User: How does this starting nanobody sit on its target, a DUF4440 domain-containing protein from Actinomycetes?

Target: MTTEIEMTARTPEDLLPLITEAINAGDPSTVVRYFDEEACFVQSDGVRVRGHAALLAMYEQRLALRPEISTHAAKIIRAGDLALVTNVWTTRLRNGEIGGQDLFNGVATMVLRRQDDDSWRILVDDSDS

Starting binder: DVQLVESGGGLVQPGGSLRLSCAASGFTKPPDLMGWFRQAPGKEREFIGAIMGGGRGKYYAVSEKGRFTISRDNSKNTLYLQMNSLRPEDTAVYYCAAVVIEYTDDTVTPNDYWGQGTLVTVSS

In silico complex, binder last:
Amino acid sequence: MTTEIEMTARTPEDLLPLITEAINAGDPSTVVRYFDEEACFVQSDGVRVRGHAALLAMYEQRLALRPEISTHAAKIIRAGDLALVTNVWTTRLRNGEIGGQDLFNGVATMVLRRQDDDSWRILVDDSDS
Amino acid sequence: DVQLVESGGGLVQPGGSLRLSCAASGFTKPPDLMGWFRQAPGKEREFIGAIMGGGRGKYYAVSEKGRFTISRDNSKNTLYLQMNSLRPEDTAVYYCAAVVIEYTDDTVTPNDYWGQGTLVTVSS
Repeated sequence: MTTEIEMTARTPEDLLPLITEAINAGDPSTVVRYFDEEACFVQSDGVRVRGHAALLAMYEQRLALRPEISTHAAKIIRAGDLALVTNVWTTRLRNGEIGGQDLFNGVATMVLRRQDDDSWRILVDDSDS
Repeated sequence: DVQLVESGGGLVQPGGSLRLSCAASGFTKPPDLMGWFRQAPGKEREFIGAIMGGGRGKYYAVSEKGRFTISRDNSKNTLYLQMNSLRPEDTAVYYCAAVVIEYTDDTVTPNDYWGQGTLVTVSS
């Protein structure tokens, strides 16, 4: 019997641990399901990645580097169907001689939006604000 | 053959500046990640910073110190490290590194490549 795992965020607080787990499992398809259909991801260089198809391509390439991320929601502010999240994160790569170092860290500002099914997804991820 | 060749190292006085270059050649595709490391005598190799290729994002170097800046010129397949306000403790061999991801039917394999290094000496 397959254990039914809750794969949807029922509160804004649920989202960050769930997407973190999917990233660390190397599963770009699951990662993208945590994004709103209209989502925008802002890369550290200001380049914007919009919508599920582009996000999937981005995460396929990023997760091929075998990252391990750590995330912490330092602040969550809810206003109706929206939530503002401050995410303090670190990333290291697990590959080769380059891996094993904490290569990147930063603070992301995220806007979450409640969906019609009452789940929460990422609408905006300003990943290095 | 795949090569990473660092250049621009040398002797510089404290407070000075250097710009290191890393020319990448022989790759069948642009590297997916390029970065800088350094190793001072008697110390372990230290990560400085990295840039992801293909417009997938740039990450700041360990430039939280405000002295080092990493950049990449994709048209020349060259990685740069601008070092300012140099101190004696910055004396080290500086290495360029790259990761190329190979896709096969069954696997995704990241492969690491290293340059030979360029010596930077900061001394009066």

Model: The binder's CDR2 loop meets target Q43 to D45, Q61, R62, L65 and F104. CDR3 covers target A64 to R66 and N95 to I98, while framework residues F37, F47 and W114 lie against target I98 or L103. Numbering runs sequentially along each chain, without an antibody scheme. All structures and binding effects here are computed predictions, not experimental findings.

User: What do the binder changes R56Q, G57K and Y59V do?

Model: They are predicted to diminish binding, and no reliable pose emerges. Binder R56, G57 and Y59 originally hydrogen-bond to target Q61, Q43 and R62, respectively. Valine lacks both tyrosine's hydroxyl and the ring that meets target W89 and F104, which may contribute.

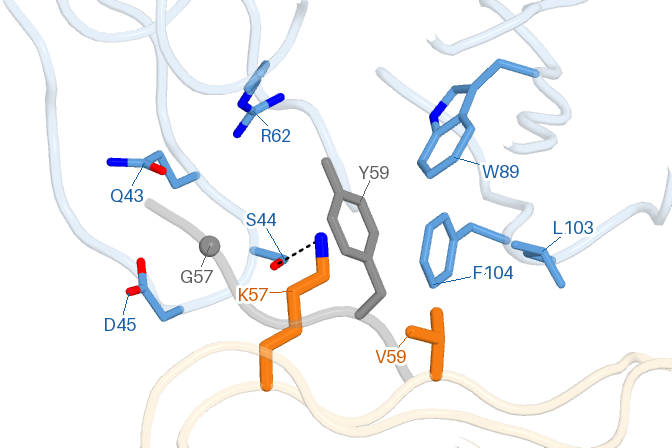
Y59V and G57K near target Q43, R62, W89 and F104, with old side chains gray, new ones orange and target residues blue. Here and below, any dashes link polar atoms that lie close in one sampled model; the description keeps to bonds found in a majority of the models.

User: What about A50Y with A98R?

Model: This pair is predicted to diminish binding and gives no dependable pose. Binder A50 rests against target F104, and A98 grazes target I98, so there may be little room for larger side chains.

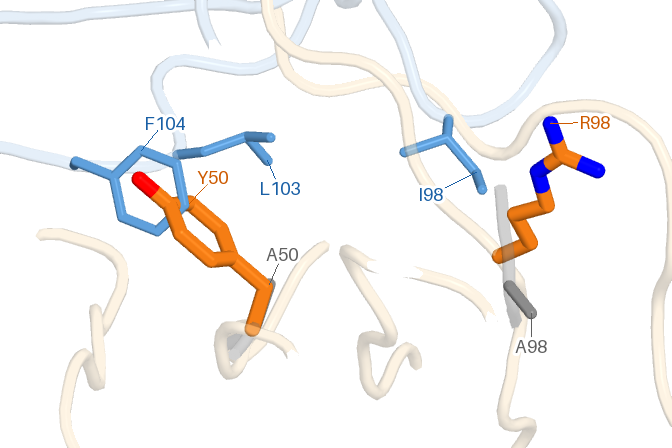
A50Y and A98R laid onto the earlier pose, near target I98, L103 and F104.

User: And K58H, V99W and D112V?

Model: Predicted binding diminishes, with the binder's placement uncertain. Valine cannot reproduce binder D112's hydrogen bonds to target N95 and the backbone of E97 and I98. Tryptophan may also crowd target L65 and I98, where binder V99 fits.

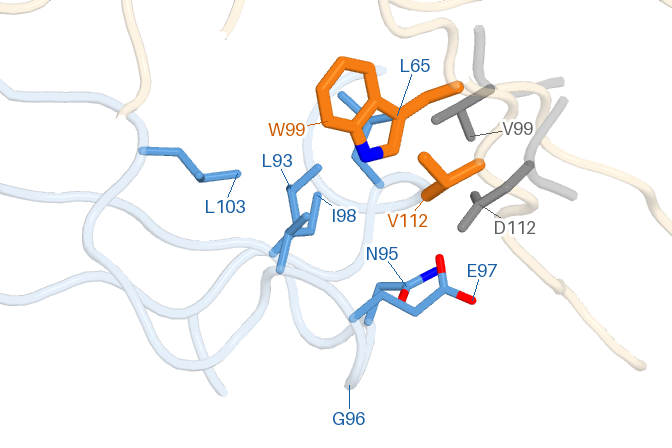
D112V and V99W near target L65, N95, E97 and I98.

User: How do L33Y and R56Q fare?

Model: They are expected to diminish binding, and no pose is convincing. Tyrosine may be too large for leucine's place against target L65 and L93, while the shorter glutamine may miss target Q61.

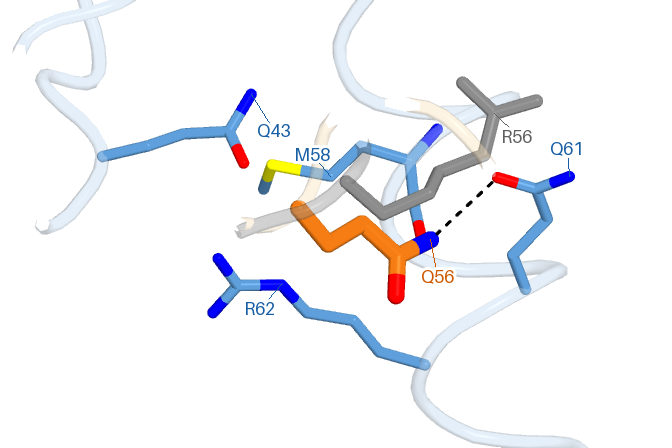
R56Q near target Q43, Q61 and R62.

User: What follows from G55A, K58R and P110A?

Model: The step is predicted to diminish binding, without a settled pose. Alanine offers less surface than binder P110 to target R66 and N95. Binder K58's contacts with target S44 and D45 might also suffer, whereas G55 has no steady contact to lose.

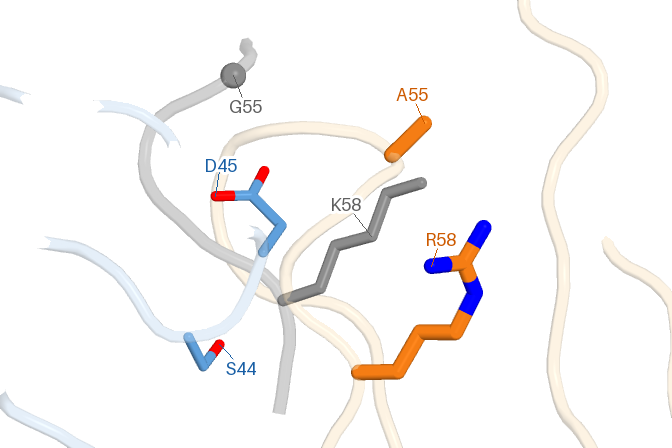
K58R and G55A laid onto the earlier pose, near target S44 and D45.

User: What about G55L, Y59H and I101V?

Model: Together they are predicted to boost binding, and this variant replaces the starting design as the current lead. Binder L55 gains a backbone hydrogen bond to target Q61, and binder L33 now reaches target F104. H59 keeps target F104 but gives up R62 and W89, while V101 keeps target A64 but leaves L65. The gains may outweigh these losses, though no single change can be credited.

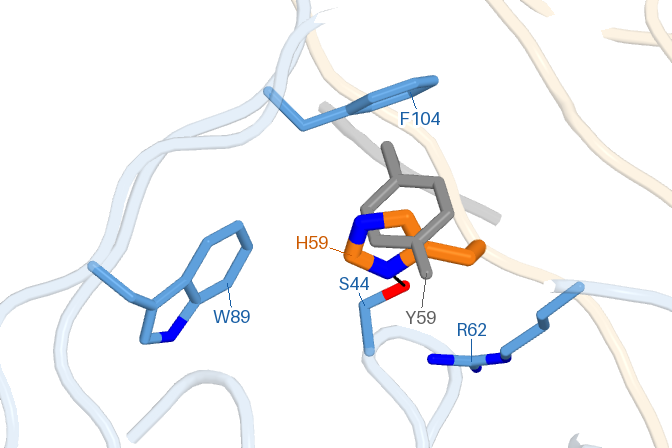
Y59H near target R62, W89 and F104, with the old binder laid onto the new pose.

User: On that lead, what do M52I and P110F do?

Model: They are predicted to diminish binding sharply, leaving no trustworthy pose. Binder M52 lies against target R62 and L65, and P110 against target L65, R66 and N95. Reshaping both may disturb the fit in this version of the binder.

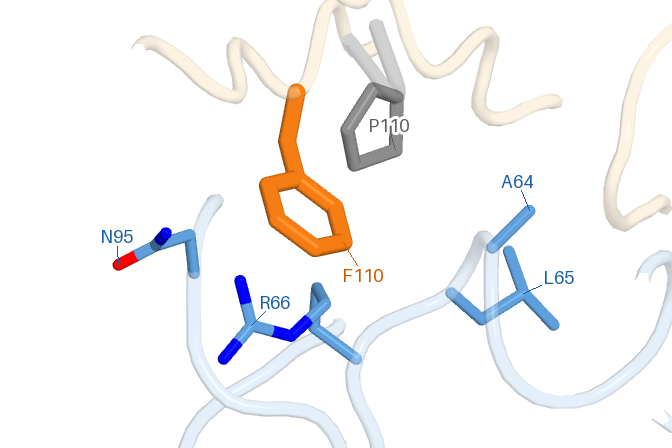
P110F near target A64, L65, R66 and N95.

User: And R56G with V108P?

Model: This pair is predicted to boost binding and joins the current lead. Binder R56's backbone hydrogen bond to target Q43 fades to a faint touch, while P108 keeps valine's contacts with target A64 and R66. The contacts do not explain the gain. Glycine may ease a turn, and proline may stiffen CDR3.

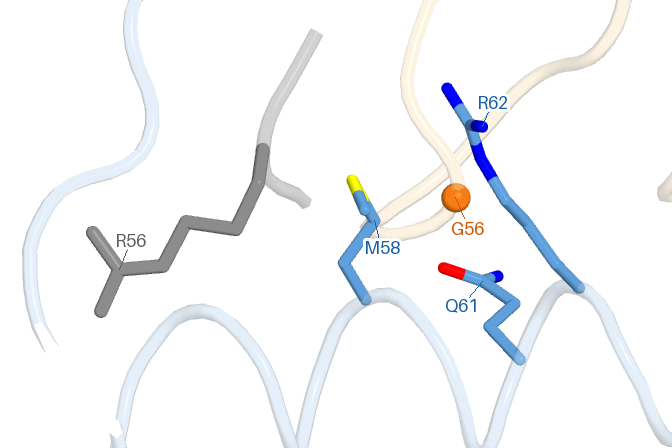
R56G near target M58, Q61 and R62, with the old binder laid onto the new pose.

User: What happens with M52I, K58T and P110F?

Model: A large boost in binding is predicted, and all three enter the current lead. Binder I52 adds target F104 to methionine's contacts. T58 trades a backbone bond to target S44 for backbone and side-chain hydrogen bonds to target D45, whose carboxylate suits a hydroxyl. F110 covers the same residues as proline. Elsewhere, binder G54 gains a backbone bond to target Q61, though binder R45 loses a salt bridge to target E97.

M52I and P110F fare badly in the earlier setting, so their effect seems to depend on T58, the inherited G56 and P108, or both.

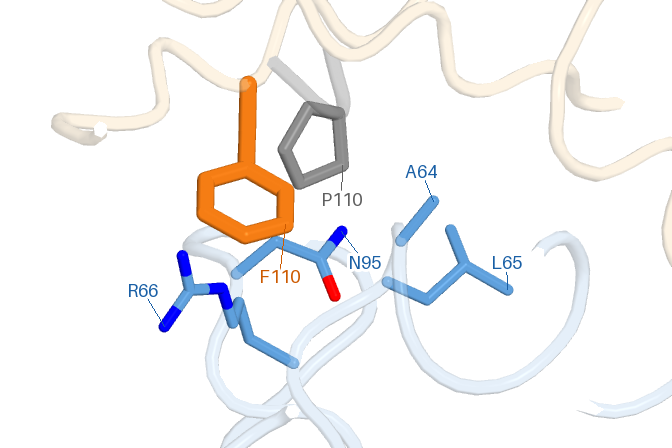
P110F beside target A64, L65, R66 and N95.

User: How about L33V, G56N and D106Y?

Model: Modelled binding diminishes greatly, and the pose is unresolved. In the current lead, binder G56 hydrogen-bonds through its backbone to target Q61 and R62, a geometry asparagine may disfavor. Valine may fall short of target L65, while binder D106 only brushes target R66 to begin with.

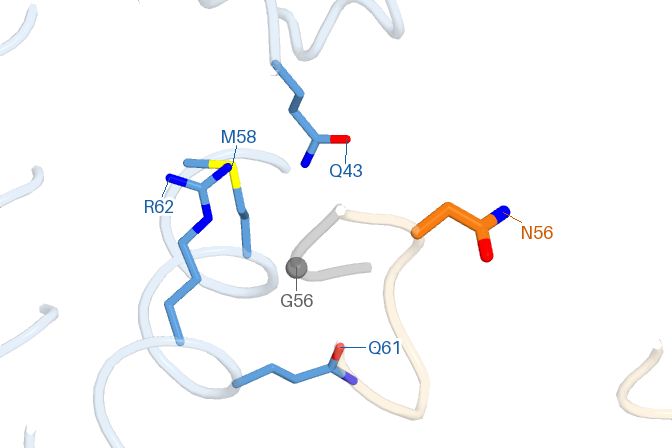
G56N laid onto the earlier pose, near target Q43, Q61 and R62.

User: What do H59Y and Y103R do?

Model: They are predicted to diminish binding. Binder Y59 regains its hydrogen bond to target R62 and adds contact with target S44. However, R103 loses tyrosine's bond to the target A64 backbone and its packing against A64 and R66. That loss plausibly dominates, and arginine also brings positive charge toward target R66.

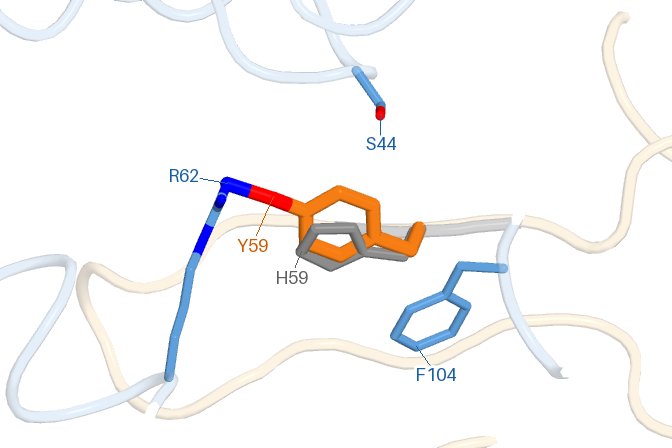
H59Y near target S44, R62 and F104.

User: And L55G with Y103L?

Model: Binding is predicted to diminish. Binder G55 keeps a backbone bond to target Q43 but lets go of target A57 and Q61, and binder L103 only skims target R66. Hydrogen bonds from binder G56 to target Q61 and from T58 to target D45 also disappear, suggesting a looser CDR2.

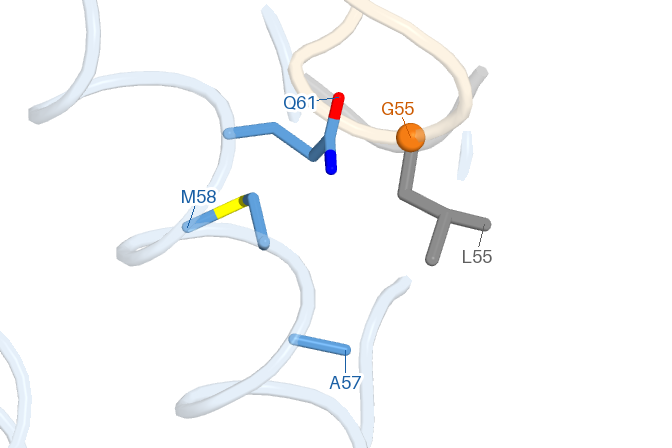
L55G near target A57, M58 and Q61.

User: What comes of I52L, G56R and G57S?

Model: They are predicted to diminish binding severely, with no credible pose. Leucine branches differently from binder I52 and may fit less well among target R62, L65 and F104. Replacing both glycines could also restrict the turn beside target Q61.

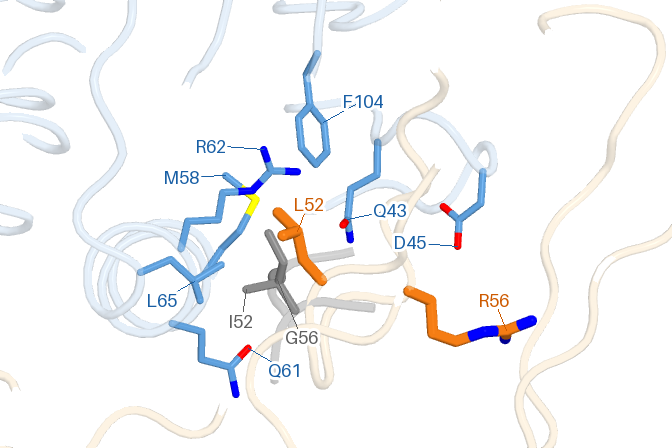
I52L and G56R near target Q61, R62, L65 and F104.

User: What about L55V and A97S?

Model: Predicted binding is essentially unchanged, so the current lead stays. Binder V55 preserves leucine's backbone bonds and its packing against target A57 and Q61, suggesting that a smaller aliphatic group suffices. Binder S97 loses only a marginal touch on target I98.

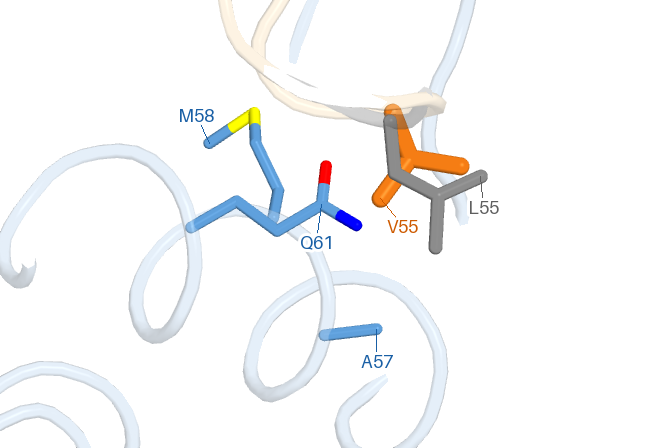
L55V near target A57, M58 and Q61.

User: How do L33T, L55Y and D112I fare?

Model: Expected binding diminishes steeply, and no clear pose remains. Threonine is shorter and more polar than leucine beside target L65, and tyrosine may crowd target A57 and Q61. Isoleucine removes a like charge near target E97, but also the group that bonds to its backbone.

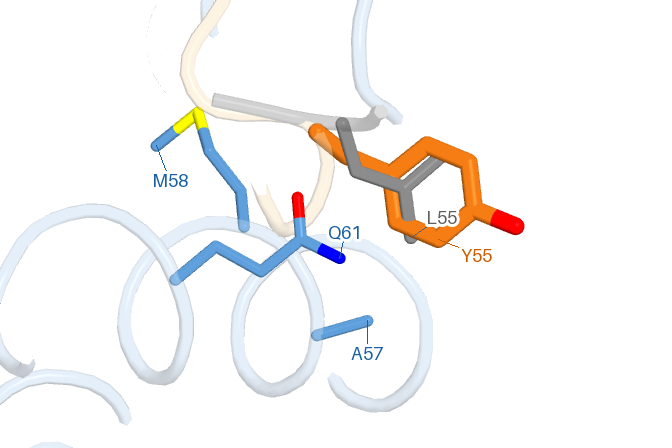
L55Y laid onto the earlier pose, near target A57, M58 and Q61.

User: What about G54K, T58K and V99D?

Model: This step is predicted to diminish binding. Binder K54 retains the backbone bond to target Q61, but K58 exchanges the bonds to target D45 for one to S44. D99 nearly loses touch with target L65 and I98, probably because a carboxylate suits that hydrophobic patch poorly.

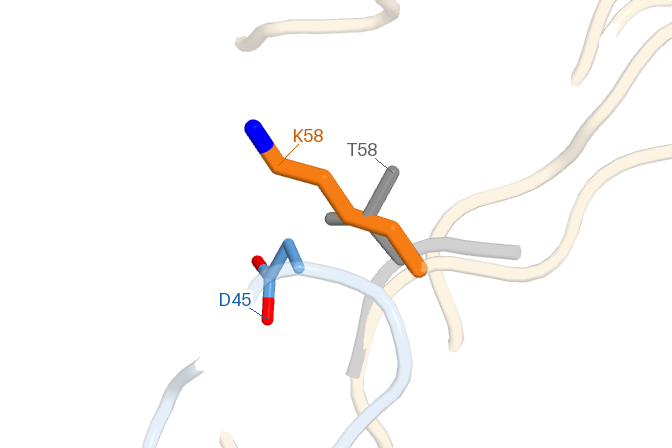
T58K beside target D45.

User: And I52K, G54K and D106V?

Model: They are predicted to diminish binding greatly, and the pose changes. Binder K52 leaves target R62, L65 and F104 and forms a salt bridge with target D126, while binder K54 and V106 make no steady contact. The cost of burying a charge at position 52 may drive the move.

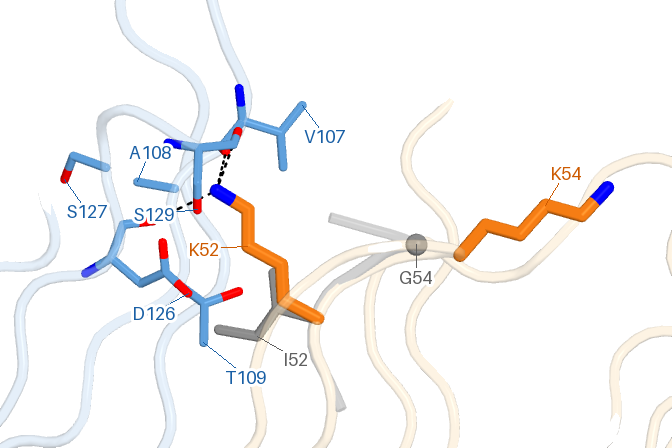
I52K and G54K with target V107, T109, D126 and S129, the old binder laid onto the new pose.

User: What do L55Q, G56Y and H59Q do?

Model: Predicted binding diminishes sharply. Binder Y56 gains packing against target A57 and M58, but Q55 hardly reaches target Q61, and Q59 moves from target F104 to R62. Binder T58 also loses both hydrogen bonds to target D45, so accommodating tyrosine may displace the loop.

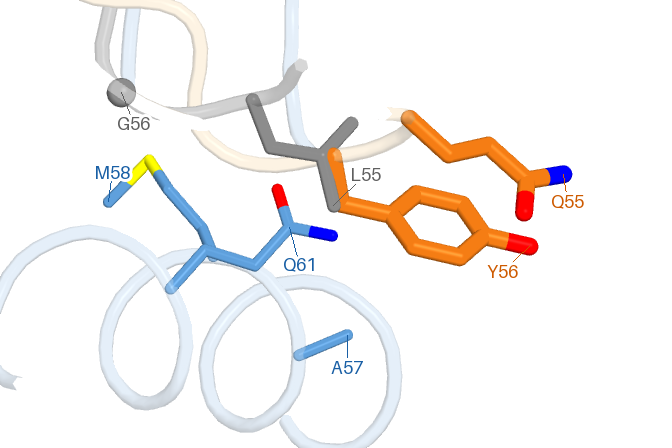
G56Y and L55Q near target A57, M58 and Q61, with the old binder laid onto the new pose.

User: Which design is best overall?

Model: The current lead, carrying M52I, G55L, R56G, K58T, Y59H, I101V, V108P and P110F. It has a confidently modelled interface and is predicted to bind far better than the start.

Final binder: DVQLVESGGGLVQPGGSLRLSCAASGFTKPPDLMGWFRQAPGKEREFIGAIIGGLGGTHYAVSEKGRFTISRDNSKNTLYLQMNSLRPEDTAVYYCAAVVVEYTDDTPTFNDYWGQGTLVTVSS

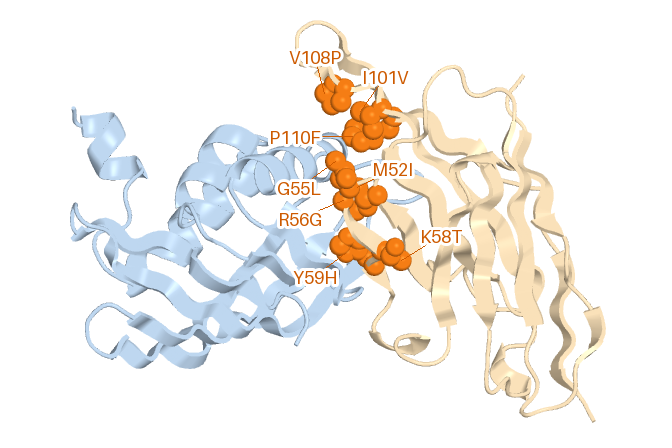
The final complex, with the target pale blue, the binder pale orange and side chains that differ from the start as orange spheres.

User: What does this target want from a binder?

Model: The predictions favor hydrophobic cover over target L65, I98 and F104, supplied by binder L33, I52, V99, V101, F110 and the framework aromatics. In CDR2 they favor leucine or valine at 55, glycine at 56 for backbone bonds to target Q61 and R62, threonine at 58 facing target D45, and a ring at 59 against target F104. In CDR3, they favor keeping Y103 and D112, which bond to the target backbone at A64 and E97.

Designs with charge at binder 52 or 99, extra bulk at 50 or 56, or a replacement for Y103 are predicted to do worse. Because the changes come in groups, these preferences are inferences, and a combination disfavored in one setting can be favored once its neighbors change.